# Side chains at the interface of a serine acetyltransferase minibinder

The surface covered by the binder lay in the N-terminal part of a serine acetyltransferase from Microbacteriaceae and was built mostly from helices. The binder was a helical miniprotein of 66 residues.

Target: MTLDSWRTRLIADYARMRPGSRFSISRFLITCLGNPGLVAATLLRLQELCVVNNKHRMAAFLRTLALKWTGADFLPGCQAGPGLLMHHPNGIVLGAGSRLGKNCTILQQVTLGERYANGLGPSTYPTLGDNVTIGAGAKVLGGVMIGDGVQVGANSVVLSDLPPGATAVGAPARAVQPKHQTGT

Starting binder: DDDDDLFEAIFVALEAMEDAAGDGDKKAKKKVKKEIKKLYKKLNDEQKFLFFIMFAFFFAAFKLFR

Backbone model:
């Protein structure tokens, strides 16, 4: 990740929070005063930059700062595409291997985490495509692939891959498909 | 390379903030401020932008939490 990539992600995050508003430093800082989700996104972007530059002590500090300031826990190593939206950052946990695409929306108390394999084998983390929405309290666990445009219902527990465009609900979550899944 | 100067400037600034919170030596604080100005002048416009954002956020956090 380059410095240009970092700046682009930050500006895109701002644009998600304030659609139609042109970015400026003053508008950005004022928006942070009333929007803890933008504070969280900014701390995530700074953490991502530190990890890529092998500044691991600073990344760990930024993790603690994000948790204390916003209630979100971003484990160093997690990565999100531009346009991340977290209206309510409290209780969000993004595990170190988590990968999110562009324009994802993550609600409060969401966990993107590893799935324990009885202490056997390597930890695995979710990969989300673009334009994914994870509803409040949902848990997405393990090395699952979440397709573009997926919506996960509140308090759902996702333990399996979800195809693009699916809506998934329940614990364990199941995809809710249109009644004619194929064009037969 | 260029990112190393940025992180050096950030690291020195964070140390200065910690020292300001403690019972620091006034002479040492003046030397640190001079070093920060020197490092900041090495930064290009994109690095100055990032340095400003990081410093603003760390300062706000220090005021809010100590």

All structures and binding effects were predicted by computer, not measured. Each mutant was made from the running best, initially the starting binder, and compared with it.

## 1. F49Y/I53F/F65E

When F49Y/I53F/F65E was modeled, the complex with the target was destabilized. These substitutions added a hydroxyl, an aromatic ring and a negative charge to the binder's third helix. Neither the starting binder nor the mutant could be placed reliably on the target, so contacts offered no explanation.

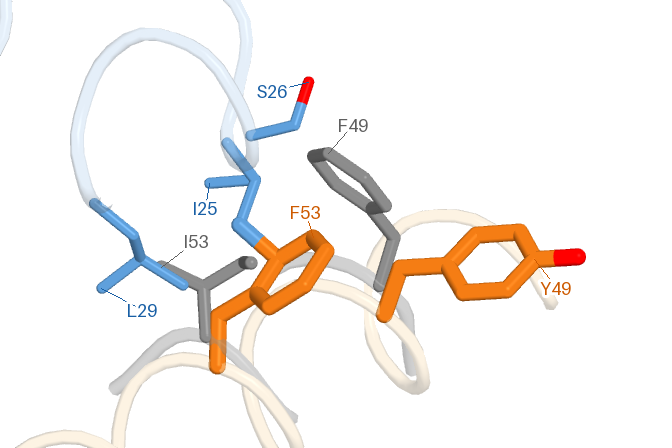
I53F and F49Y near target Ile25, Ser26 and Leu29, with the old binder laid onto the new pose, old side chains gray, new ones orange and target residues blue. Here and below, any dashes link polar atoms that lie close in one sampled model; the text goes by what most predictions agree on, which may be fewer bonds.

## 2. I10L/F52N/F57W

With I10L/F52N/F57W, the complex was predicted to form less readily. The first helix exchanged isoleucine for its isomer, while the third traded one phenylalanine for a polar amide and another for a larger ring. The binding position remained uncertain, leaving the cause unknown.

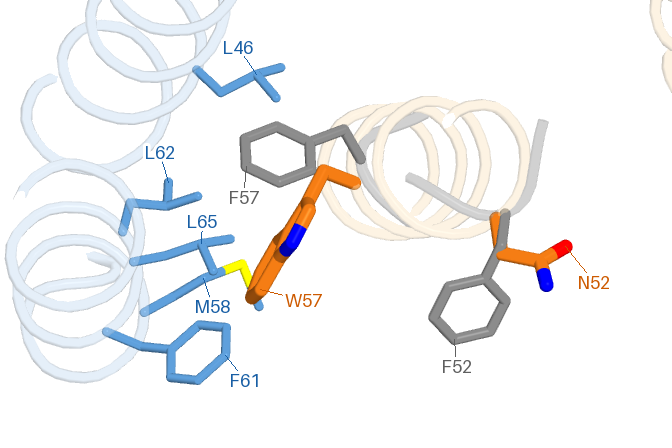
F57W and F52N near target Leu46, Met58, Phe61, Leu62 and Leu65, with the old binder laid onto the new pose.

## 3. F7L/A56S/L64P

Relative to the running best, F7L/A56S/L64P made a poorer predicted binder. Serine and especially proline tend to weaken helices, which may have mattered in the binder's third helix, but there was no dependable model of the interface to consult.

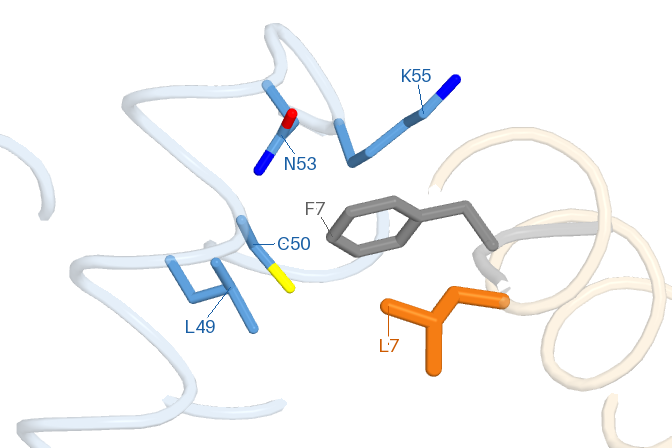
F7L with target Leu49, Cys50, Asn53 and Lys55.

## 4. F7I/E46D/F65Y

When the binder carried F7I/E46D/F65Y, its computed affinity fell. The substitutions replaced a ring with a branched chain, shortened an acid and added a hydroxyl. No clear docking arrangement emerged to explain the decline, and the starting binder remained the running best.

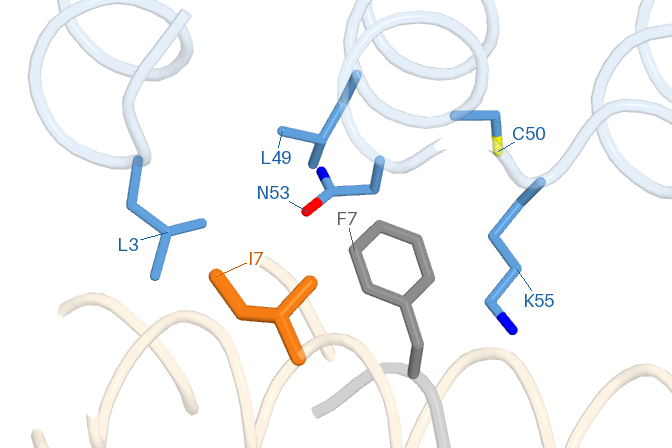
F7I with target Leu3, Leu49, Cys50, Asn53 and Lys55.

## 5. K29E/L50A/F52T

For the K29E/L50A/F52T mutant, predicted affinity rose sharply, and the binder now took up a well-defined position. Its Ala50 rested against target Trp6 and its Thr52 against target Ile25, while Glu29, in the binder's second helix, made no consistent contact.

Smaller side chains at positions 50 and 52 may have let the third helix lie closer to the target, although the three effects could not be separated. All three substitutions were carried forward in the new running best.

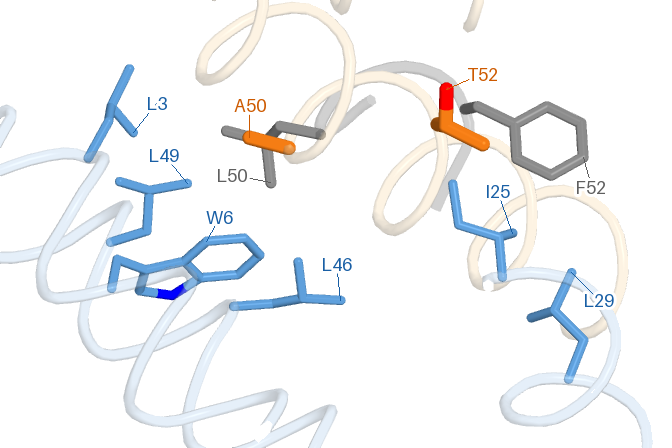
L50A and F52T with target Leu3, Trp6, Ile25, Leu29, Leu46 and Leu49.

## 6. F7N/E46D/F65M

Engineered into the running best, F7N/E46D/F65M greatly loosened predicted binding. Binder Phe7 had lain against target Cys50, Asn53 and Lys55, whereas asparagine only grazed target Leu3 and Asn53. Binder Asp46 kept the salt bridge to target Arg7 and stayed near the like-charged target Asp4, but lost glutamate's packing against target Leu3 and Asp4.

Binder Met65 met target Phe61 instead of Leu65, Lys68 and Trp69. The combined loss of packing probably outweighed new contacts from binder Phe11 to target Cys50 and Asn53.

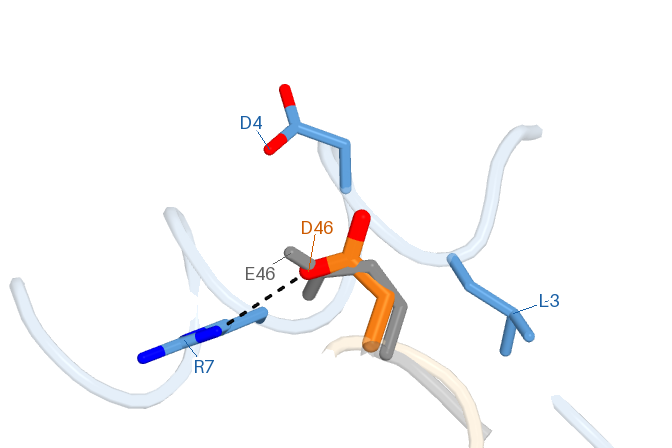
E46D with target Leu3, Asp4 and Arg7.

## 7. F7E/L14F/I53V

Modeling F7E/L14F/I53V showed a strongly destabilized complex. Binder Glu7 hardly reached the target, giving up the packing that phenylalanine had supplied. Binder Phe14 engaged target Met58 more fully than leucine had, and binder Val53 kept target Trp6 and Phe28 while adding Leu46.

A salt bridge also appeared between binder Glu8 and target Lys55, but binder Thr52 left target Ile25. Losing the ring at position 7 was a plausible cause of the decline, though it was not tested alone.

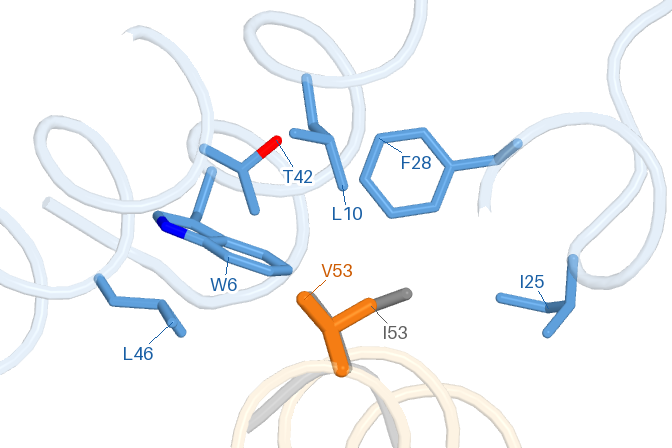
I53V with target Trp6, Leu10, Ile25, Phe28, Thr42 and Leu46.

## 8. D3Q/L64M/F65M

With D3Q/L64M/F65M, the complex was expected to form about as readily as before. Binder Gln3, in the N-terminal loop, added target Leu3 to aspartate's contact with target Asn53. Binder Met64 lay against target Trp69, as leucine had.

Binder Met65 had no lasting partner, and binder Ile53 lost target Trp6. Gains and losses may have balanced, so binder Phe65 was dispensable in this combination. The running best was unchanged.

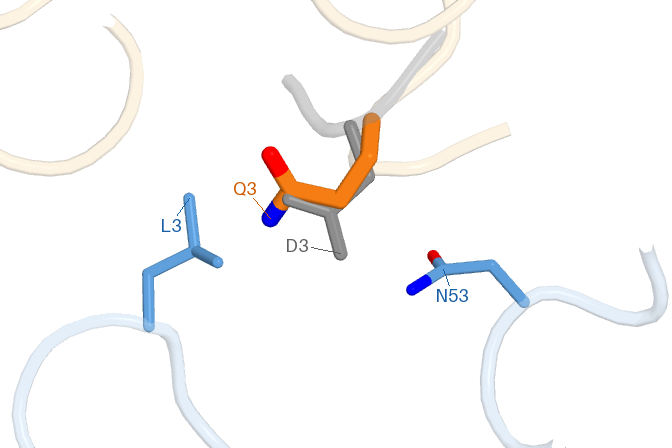
D3Q with target Leu3 and Asn53.

## 9. F7Y/F57L/F65V

Compared with the running best, F7Y/F57L/F65V gave a much poorer predicted binder, which no longer docked convincingly. Binder Phe57 had occupied a largely hydrophobic pocket lined by target Phe28, Cys32, Val39, Thr42, Leu43, Leu46 and Trp69. Leucine may have filled it poorly, but the phenylalanines at binder positions 7 and 65 were replaced at the same time.

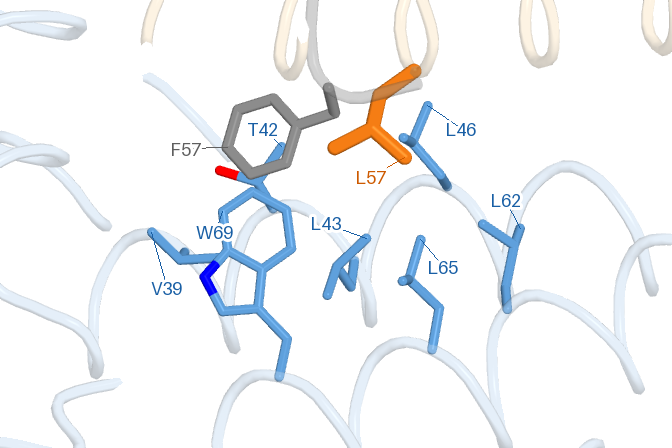
F57L with target Val39, Thr42, Leu43, Leu46, Leu62, Leu65 and Trp69.

## 10. D3K/A56L/L64Y

Once the binder carried D3K/A56L/L64Y, its expected affinity dropped. Binder Lys3 only brushed target Met1 and Asn53, and binder Tyr64 lost leucine's contact with target Trp69. Binder Leu56 kept alanine's partner, target Leu29.

Nearby, binder Thr52 lost target Ile25 and binder Phe57 lost target Cys32, while binder Ile53 and Met54 gained hydrophobic partners. This suggested that the bulkier side chains had shifted the third helix.

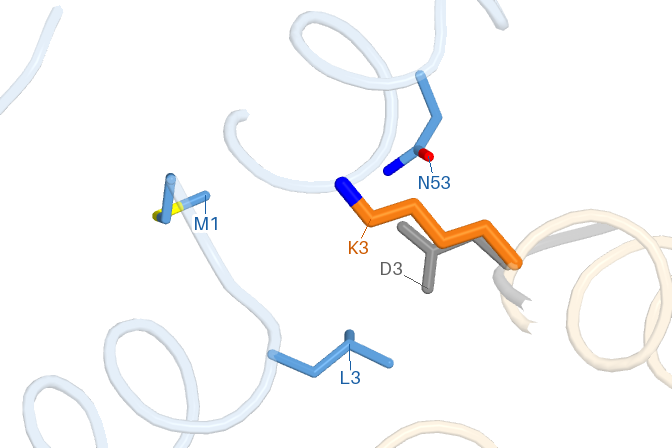
D3K with target Met1, Leu3 and Asn53.

## 11. L14F/I53K/F57Y

For L14F/I53K/F57Y, computed affinity fell steeply, and the binder's placement became uncertain. Binder Leu14 had been marginal, but binder Ile53 had packed against target Trp6 and Phe28, beside the pocket holding binder Phe57. Burying a charge and a hydroxyl in such nonpolar surroundings would cost them their hydration, a likely but unconfirmed explanation.

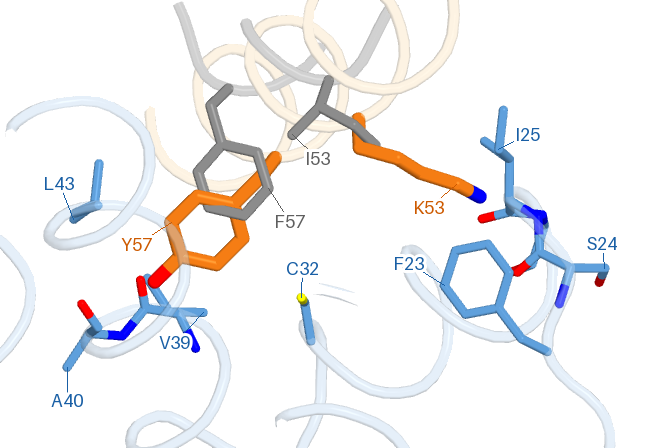
F57Y and I53K near target Phe23, Ile25, Cys32, Val39 and Leu43, with the mutant laid onto the earlier design's pose.

## 12. D3Q/F58L/L64M

Introduced into the running best, D3Q/F58L/L64M tightened predicted binding. Binder Gln3 again reached target Leu3 as well as Asn53, and binder Met64 held target Trp69. Binder Leu58 touched only target Phe61, where phenylalanine had also touched Met58 and Leu62, but binder Ile53 gained target Leu46.

Mutant 8 had shared D3Q/L64M without improving, so the advantage presumably came from adding F58L, keeping binder Phe65, or both. All three substitutions were carried forward in the new running best.

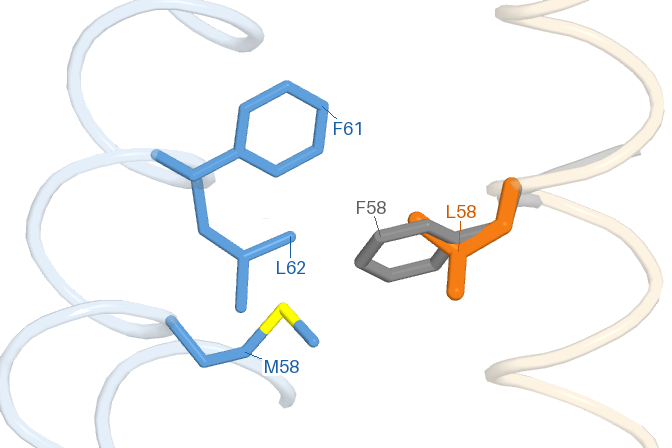
F58L with target Met58, Phe61 and Leu62.

## 13. F7M/F11D/F55Y

When F7M/F11D/F55Y was modeled, the complex lost stability. Binder Met7 kept target Asn53 and Lys55 but exchanged Cys50 for Leu49. Binder Asp11 formed a salt bridge with target Lys55, replacing phenylalanine's packing against that lysine and target Met58. Binder position 55 had no regular contact before or after.

An exposed ion pair competes with water, and this one apparently did not make up for the rings lost from the first helix.

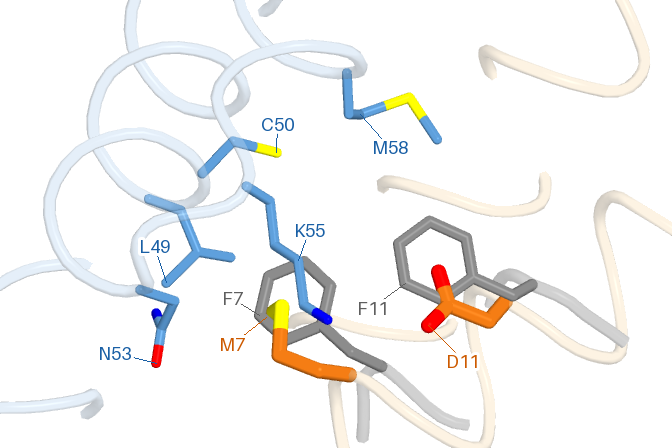
F7M and F11D with target Leu49, Cys50, Asn53, Lys55 and Met58.

## 14. F7M/F11D/F65M

With F7M/F11D/F65M, the complex was predicted to form far less readily. Binder Met7 and Asp11 behaved as in mutant 13. In addition, binder Met65 abandoned target Leu65, Lys68 and Trp69 for Phe61, and binder Glu46 lost its salt bridge to target Arg7. Removing Phe65 seemed more costly when the binder's first helix had also lost packing.

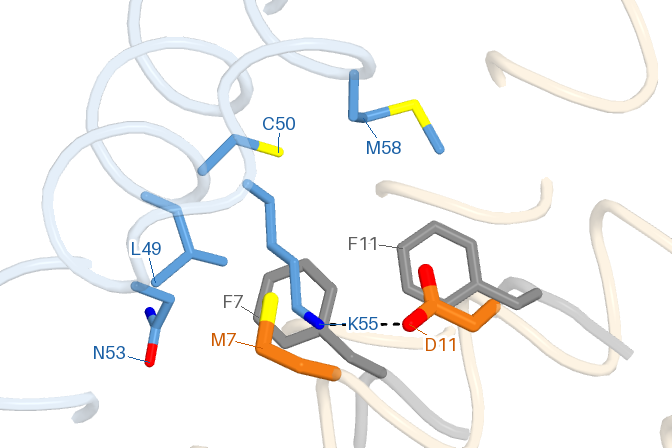
F7M and F11D with target Leu49, Cys50, Asn53, Lys55 and Met58.

## 15. D2E/F7M/F65M

Relative to the running best, D2E/F7M/F65M made a weaker predicted binder. Neither acid at binder position 2 engaged the target steadily. Binder Met7 only skimmed target Leu3 and Asn53, binder Met65 again moved to target Phe61, and binder Gln3 and Leu6 lost their contacts.

New salt bridges joined binder Glu8 to target Lys55 and binder Glu18 to target Arg57, but again ion pairs appeared not to repay lost packing.

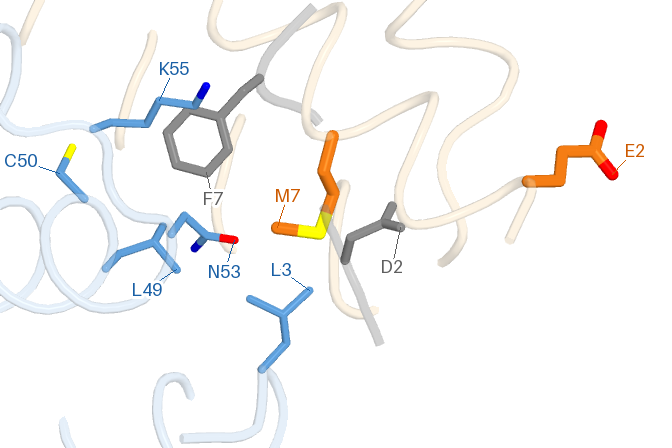
F7M and D2E with target Leu3, Leu49, Cys50, Asn53 and Lys55.

## 16. Q3K/F11Y/L58P

When the binder carried Q3K/F11Y/L58P, its predicted affinity fell sharply. Binder Lys3 kept glutamine's contacts and added a hydrogen bond to the backbone of target Met1, while binder Tyr11 kept target Met58 but lost Lys55.

Binder Pro58 lost target Phe61, and binder Ala56, Ala60 and Phe65 lost target Leu29, Trp69 and Leu65, respectively. Proline cannot donate a backbone hydrogen bond, so a distorted third helix could account for these neighboring losses.

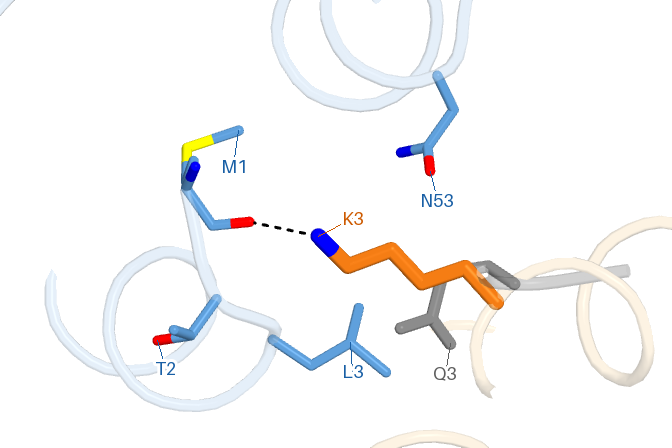
Q3K with target Met1, Thr2, Leu3 and Asn53.

## What the target wanted from a binder

The overall best was mutant 12, which carried D3Q/K29E/L50A/F52T/F58L/L64M and was predicted to bind far better than the starting binder.

Final binder: DDQDDLFEAIFVALEAMEDAAGDGDKKAEKKVKKEIKKLYKKLNDEQKFAFTIMFAFLFAAFKMFR

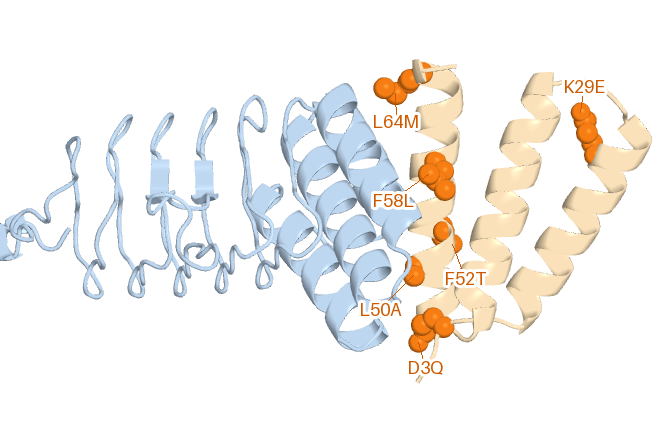
The whole final complex, with the target pale blue, the binder pale orange and side chains that differ from the start as orange spheres.

The predictions favored a mostly hydrophobic face on the binder's third helix. Binder Phe57 filled the central pocket, with Ile53 beside it and Phe49 against target Trp6, Arg7, Leu10, Phe23 and Ile25. Small side chains suited binder positions 50, 52 and 56, and flexible nonpolar ones suited 58 and 64. Binder Phe65 covered target Leu65, Lys68 and Trp69, although one mutant tolerated its loss.

On the first helix, the predictions favored phenylalanine at positions 7 and 11, against the target patch formed by Cys50, Asn53, Lys55 and Met58. Binder Gln3 added packing at the edge, and binder Glu46 paired with target Arg7.

Because substitutions were always tested in groups, these preferences remained inferences. The predictions argued against proline in the third helix, charged or hydroxyl-bearing groups at binder positions 53 and 57, and trading the first helix's aromatic packing for exposed salt bridges.